Fitting a nanobody to a helix and strand of TonB

The surface this nanobody covers has two parts: a helical stretch that mixes hydrophobic and charged side chains, and a short strand with a trailing loop near the C-terminus. It belongs to the energy transducer TonB from Chitinophagaceae, and the sequence may represent just one domain.

Target sequence: MKKIFTLFLISCSSVLMAQQKDSIVKVPVSQLDSSVLTKVEVEASFPGGENAWNEYIRIAIEKNIKKIMRNKPSVGTCEVQFIVDRDGTITNVEALTLKNSTLAEIFTDAIKKGPRWKPATIDGKPVKAWRRQKVTFRAPD

Starting nanobody: QVQLQESGGGLVQAGGSLRLSCAASGSTFNILQAGWYRQAPGKQREFVAISLFGDTKYAGSVKGRFTISRDNAKNTVYLQMNSLEPEDTAVYYCNVQQVSGEYWGQGTQVTVSA

Predicted complex (target, then binder):
Amino acid sequence: MKKIFTLFLISCSSVLMAQQKDSIVKVPVSQLDSSVLTKVEVEASFPGGENAWNEYIRIAIEKNIKKIMRNKPSVGTCEVQFIVDRDGTITNVEALTLKNSTLAEIFTDAIKKGPRWKPATIDGKPVKAWRRQKVTFRAPD
Amino acid sequence: QVQLQESGGGLVQAGGSLRLSCAASGSTFNILQAGWYRQAPGKQREFVAISLFGDTKYAGSVKGRFTISRDNAKNTVYLQMNSLEPEDTAVYYCNVQQVSGEYWGQGTQVTVSA
Repeated sequence: MKKIFTLFLISCSSVLMAQQKDSIVKVPVSQLDSSVLTKVEVEASFPGGENAWNEYIRIAIEKNIKKIMRNKPSVGTCEVQFIVDRDGTITNVEALTLKNSTLAEIFTDAIKKGPRWKPATIDGKPVKAWRRQKVTFRAPD
Repeated sequence: QVQLQESGGGLVQAGGSLRLSCAASGSTFNILQAGWYRQAPGKQREFVAISLFGDTKYAGSVKGRFTISRDNAKNTVYLQMNSLEPEDTAVYYCNVQQVSGEYWGQGTQVTVSA
């Protein structure tokens, strides 16, 4: 019985790429259904891809730009993490950087209120997995 | 993937004007913010101007002389530079932020002669 993470990553084409895997472990179907993974074969994605994601977040920031600028322009990268369930629903949205900033509030809120994502997969099956996203502002101090 | 191309640099006499352009190419150009930075020989790269959804900020040394603008239909960012001084001599870099990434141009030389 082949380990799902390592065999999919190592024995697959370069397009599946060298995403780091921690171990070669057989994962039961029930564990895939209940566990939240950090390593997957195909990452969860926003509907319509990267361009649609960029536009969605740009609009959310634009609607709130005066609020963001009122609290001093954020300088740096706001990174958030969240869970994408097997049906694409989003849970556990939290900022990892720039916590408690207006930017982090707007970014996390946009993710919470956004559409379902295309879930991550292993061996073509949807899995529950962590995802990270970030936005960077550059302004003078 | 976005690629940035600066143009409009060159040699100009003091008191003159130049307009720098930064054209973005790629599948989709969703600018979150855009800016201009410059680096003179032997100096650190310094901020010049930034545009974020119609709000602008300028370095004190260029305020009133330089104007940043955007043409979203052409995917282009501009820096209008008026009343140029020899101290404005530098390589000027375009910077563009999308949600998914930050992009820099390769720079364009501006030389202001006395």

Nothing here is measured: the structures are predictions, and each effect on binding is a computed judgment of the modelled interface. Residues are numbered sequentially along each chain, with no antibody numbering scheme. Every swap is in the nanobody, and each variant is compared with the parent, the best design up to that point.

What happens with F53H and K57Y in CDR2?

Result: The pair is computed to be unfavorable. In the parent, Phe53 lies against the target's helix at Arg58, Ile61, Glu62 and Ile65, while Lys57 touches the target's Pro140. The variant cannot be placed reliably. A smaller, more polar histidine may suit the isoleucines poorly, but either swap could be responsible.

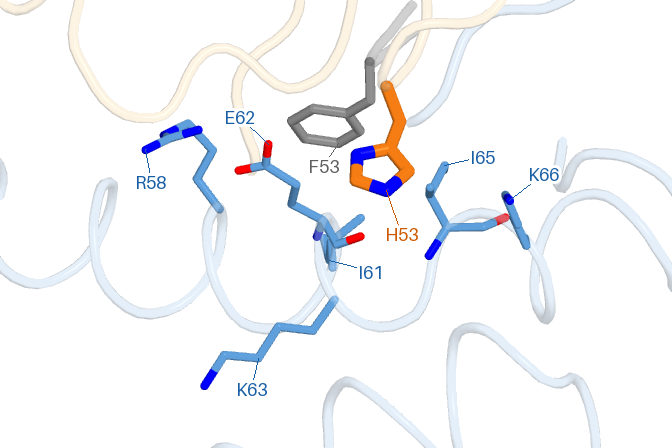
F53H laid onto the parent's pose near Arg58, Ile61, Glu62 and Ile65, with the old side chain gray, the new one orange and target residues blue. Throughout, dashed lines are the polar contacts of just the one model drawn; the text counts only contacts that most of the models share.

How do N30G in CDR1 and G54F in CDR2 fare?

Result: They are computed to be strongly favorable, and this variant becomes the parent. Asn30 rested against the target's Asn54 and Glu55, whereas Gly30 hydrogen bonds to Glu55 through its backbone. Phe54 reaches the target's Glu62 from a position that had no steady contact. Elsewhere, the nanobody's Phe29 replaces Thr28 against the target's Asn51, and Leu32 leaves the target's Phe137. In CDR3, Val99 gains a backbone-to-backbone hydrogen bond with the target's Thr136, and Ser100 meets the target's Lys134. The credit cannot be divided between the swaps.

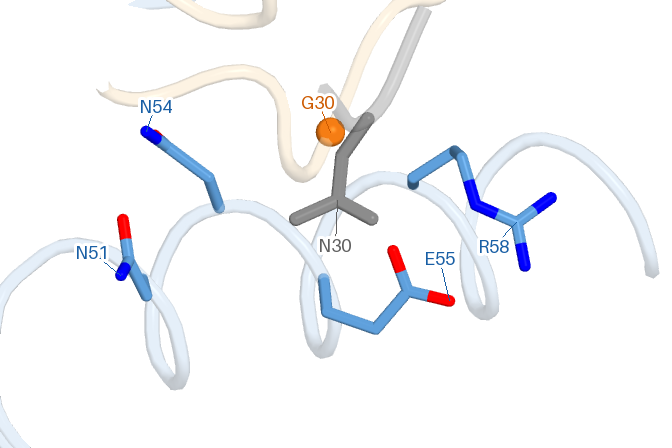
N30G beside the target's Asn51, Asn54, Glu55 and Arg58.

What about F29Y and G30S, side by side in CDR1?

Result: This combination is computed to be strongly unfavorable. The parent sets Phe29 against the target's Asn51 and the Gly30 backbone against Glu55, but the variant has no dependable modelled position. Both swaps add a hydroxyl-bearing group close to the helix, so crowding is one possible cause.

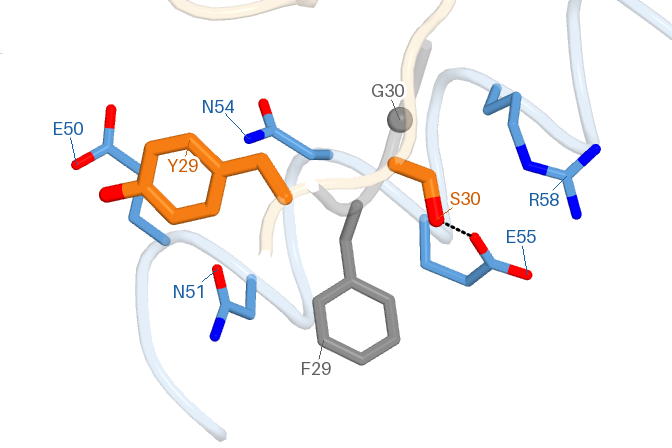
F29Y and G30S with the target's Glu50, Asn51, Asn54, Glu55 and Arg58.

What do Q33R in CDR1 and V99I in CDR3 do?

Result: Their computed effect is strongly unfavorable. The parent's Gln33 lies along the target's Arg138 and hydrogen bonds to its backbone, while Val99 nestles among the target's Asn54, Ile57 and Val135. No trustworthy complex emerges for the variant. Arg33 would bring a positive charge up to Arg138, a plausible problem, though this pair does not isolate it.

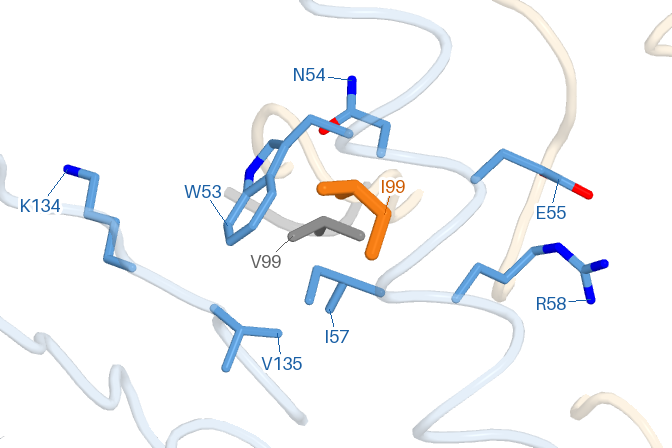
V99I laid onto the parent's pose among the target's Asn54, Ile57, Arg58 and Val135.

How does Q97T in CDR3 compare?

Result: The swap is computed to be unfavorable. Gln97 rests on the target's Thr136, while the shorter threonine only grazes Thr136 and Arg138. Val99 loses its backbone bond to the strand and Ser100 leaves Lys134, as they pick up contacts with the helix at Trp53 and Glu50. Glutamine's reach may help hold CDR3 against the strand.

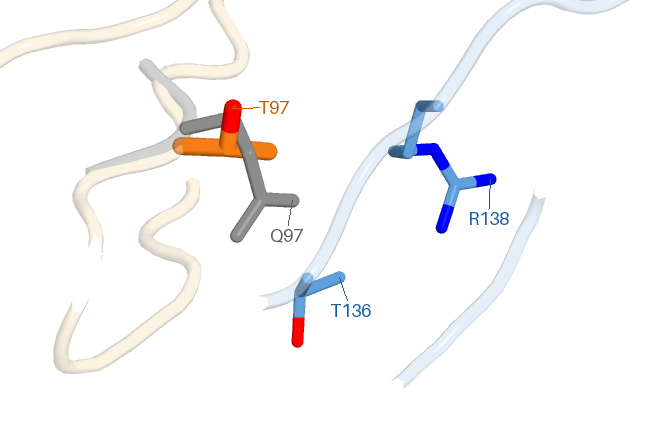
Q97T next to the target's Thr136 and Arg138.

What if I50F in CDR2 is combined with V99I?

Result: Binding is computed to be essentially unchanged, so the parent stays. Phe50 meets the target's Pro140 just as isoleucine did. Ile99 keeps valine's contacts and backbone bond, and also touches the target's Arg58. Both sites seem to accept a larger hydrophobic residue, which makes Q33R the likelier culprit in the earlier pairing.

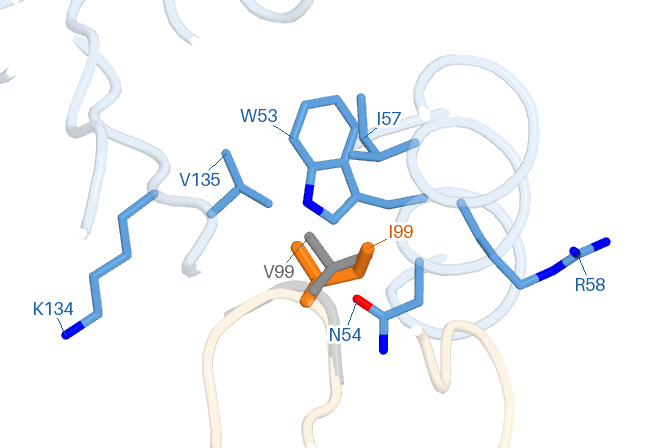
V99I with the target's Trp53, Asn54, Ile57, Arg58, Lys134 and Val135.

Where do L32Q in CDR1 and Q97W in CDR3 lead?

Result: Together they are computed to be strongly unfavorable. The parent's Leu32 sits against the target's Arg58 and Ile61, and Gln97 against Thr136. The variant's placement is too uncertain to interpret. A polar amide beside Ile61 or a bulky indole beside the strand could each be at fault.

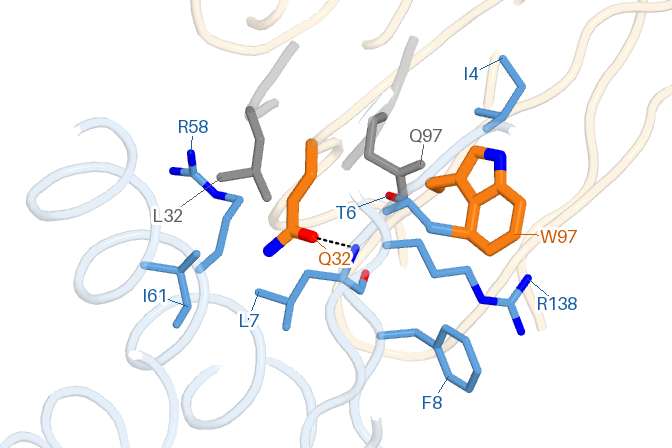
L32Q and Q97W with the target's Ile4, Thr6, Leu7, Phe8, Arg58, Ile61 and Arg138.

What does F29S do in CDR1?

Result: It is computed to be unfavorable. Serine still touches the target's Asn51, as phenylalanine did. Farther away, Ser100 hydrogen bonds to the target's Glu50 and Asn54 but leaves Lys134, and Val99 loses its bond to Thr136. The phenyl ring may help set the angle at which the nanobody meets the strand.

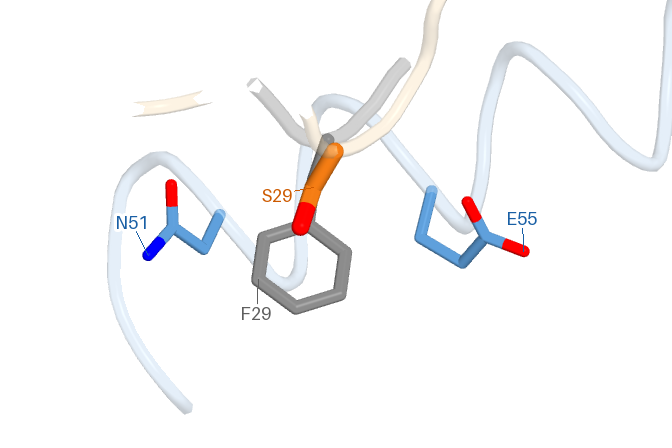
F29S beside the target's Asn51 and Glu55.

And F53L in CDR2?

Result: The computed effect is strongly unfavorable. Phenylalanine spans the target's Arg58, Ile61, Glu62 and Ile65, but leucine only brushes the isoleucines. Leu52 also loses the target's Phe137, and Ser100 loses Lys134, although Phe54 gains Ile65 and Val99 gains Arg58. Considered with the histidine variant, this suggests that the site needs a ring both broad and hydrophobic.

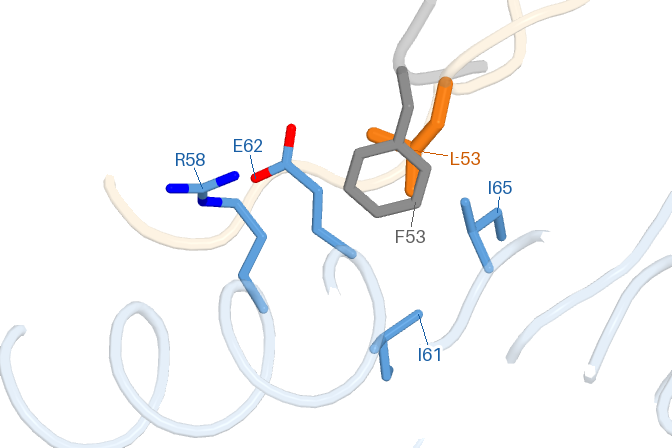
F53L against the target's Arg58, Ile61, Glu62 and Ile65.

What is the effect of G30K in CDR1?

Result: This swap is computed to be strongly unfavorable. Gly30 bonds to the target's Glu55 through its backbone, and with lysine there the model finds no convincing arrangement. Lysine might pair with Glu55, but the target's Arg58 is also near. The parent's close approach may depend on glycine's small size or flexibility, since the starting design accommodates Asn30 with different contacts.

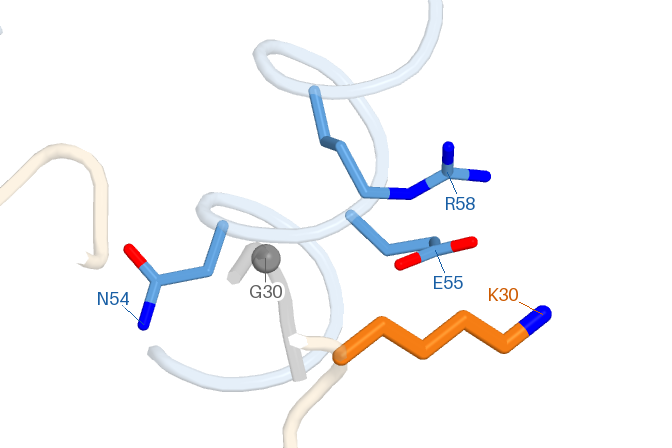
G30K laid onto the parent's pose near the target's Asn54, Glu55 and Arg58.

How does L32D in CDR1 turn out?

Result: Aspartate here is computed to be strongly unfavorable. Leucine contacts the target's Arg58 and Ile61, while the variant cannot be positioned with any certainty. A salt bridge to Arg58 is conceivable, but burying a charge beside Ile61 probably costs more. The glutamine variant also fits a preference for hydrophobic side chains here.

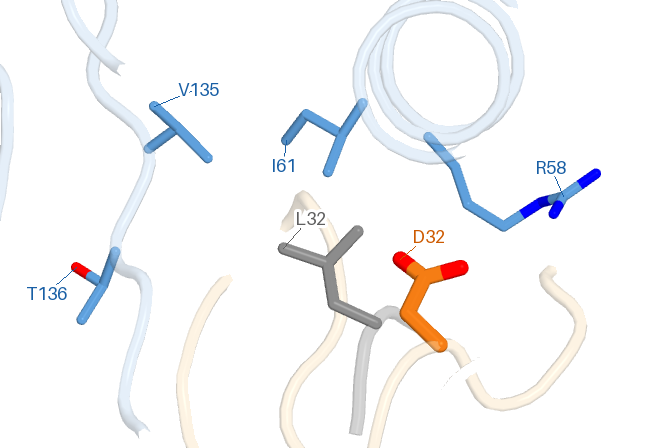
L32D laid onto the parent's pose near the target's Arg58, Ile61, Val135 and Thr136.

What follows from D55Y in CDR2?

Result: The swap is computed to be favorable and is carried forward. Asp55 had no steady contact, whereas tyrosine lies against the target's Ile65 and Met69. Its neighbor Phe54 moves from Glu62 to Ile65 and Lys66. The rings likely help by covering hydrophobic surface farther along the helix.

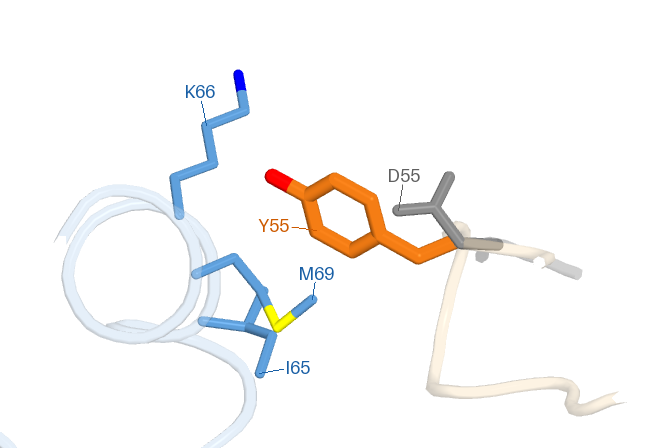
D55Y with the target's Ile65, Lys66 and Met69.

What about F29H with L32F in CDR1?

Result: This variant is computed to be unfavorable. His29 keeps the target's Asn51 but gives up Glu55. Phe32 retains leucine's contacts and adds the target's Val135 and Phe137. Meanwhile Val99 loses Asn54 and its bond to Thr136, and Ser100 trades Lys134 for Glu50 and Asn54. CDR3 similarly loosened from the strand with Q97T and F29S, though here neither swap can be singled out.

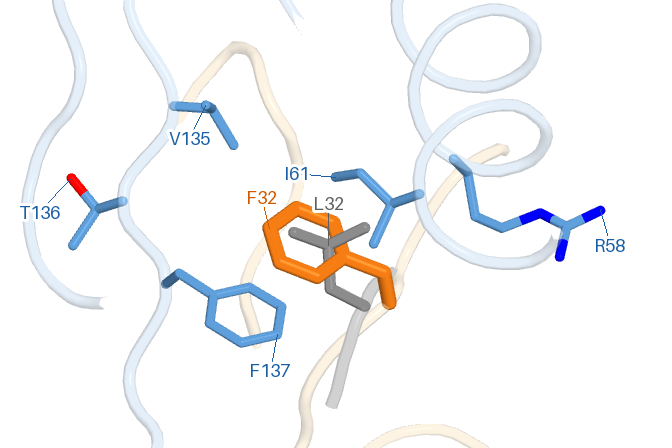
L32F among the target's Arg58, Ile61, Val135, Thr136 and Phe137.

Does L52I in CDR2 make a difference?

Result: It is computed to be favorable, giving a new parent. Isoleucine touches the same target residues as leucine, Ile65 and Phe137. Elsewhere, the nanobody's Asn95 gains a hydrogen bond to the target's Arg138 and Gln97 settles against that arginine, while Lys57 leaves Pro140. The different branching may subtly reseat the nanobody, but the local contacts do not explain the gain.

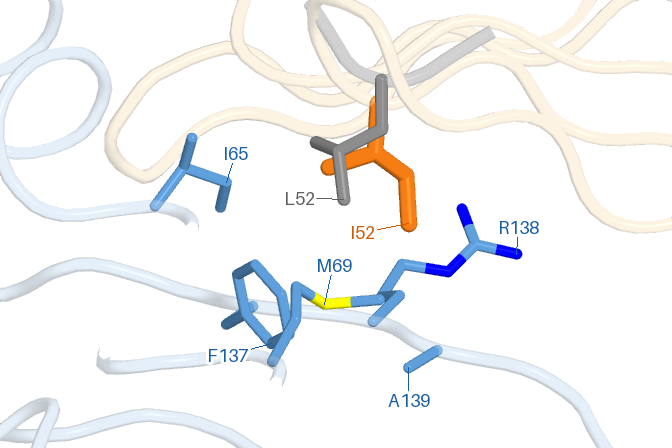
L52I near the target's Ile65, Met69, Phe137, Arg138 and Ala139.

How do A34M in CDR1 and G101N in CDR3 fare?

Result: The pair is computed to be favorable, and both are kept. Position 34 has no steady target contact as either alanine or methionine. Gly101 had none either, and Asn101 only skims the target's Glu50. These contacts leave the improvement unexplained.

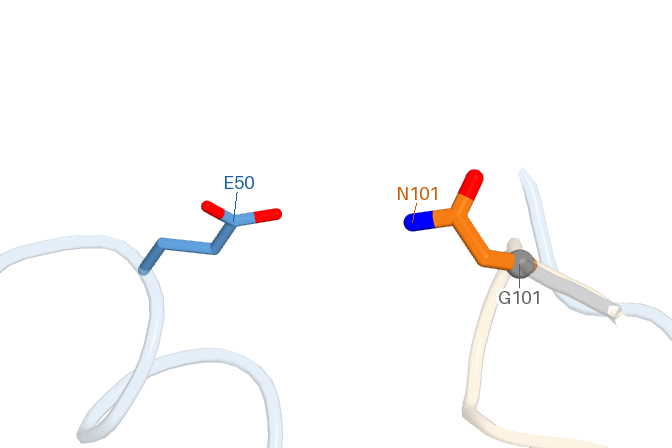
G101N beside the target's Glu50.

The best design overall carries N30G, A34M, L52I, G54F, D55Y and G101N. It is computed to be far more favorable than the start, and its interface is confidently predicted.

Final nanobody: QVQLQESGGGLVQAGGSLRLSCAASGSTFGILQMGWYRQAPGKQREFVAISIFFYTKYAGSVKGRFTISRDNAKNTVYLQMNSLEPEDTAVYYCNVQQVSNEYWGQGTQVTVSA

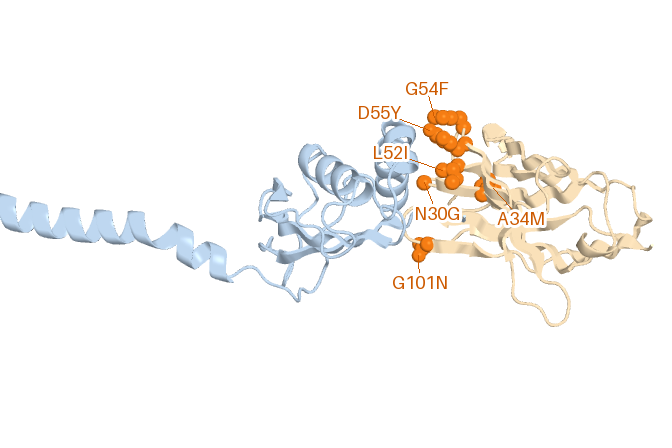
The whole final complex, with the target pale blue, the nanobody pale orange and the changed side chains as orange spheres.

So what does this target want? Along its helix, the predictions favor broad hydrophobic cover: Phe53 across Arg58 to Ile65, Leu32 against Ile61, and Phe54 and Tyr55 over the stretch from Ile65 to Met69. Ile52 links that stretch to the target's Phe137. Near the other end of the helix, they favor phenylalanine at nanobody position 29 and glycine at 30, although the Gly30 hydrogen bond is not among the final contacts.

Along the strand and loop, the favored designs keep Val99's backbone bond to Thr136, with Gln97 alongside. The target's Arg138 takes polar partners, with hydrogen bonds from the nanobody's Gln33 and Tyr37 and a salt bridge from Glu102. The nanobody's Phe47 and Ile50 cover Pro140.

The predictions argue against shrinking Phe29, Phe53 or Gln97, against aspartate at 32 and lysine at 30, and less directly against arginine at 33. A nearby opposite charge appears to be a poor reason to give up a close fit, and added helix contacts do not seem to compensate when CDR3 loses its hold on the strand.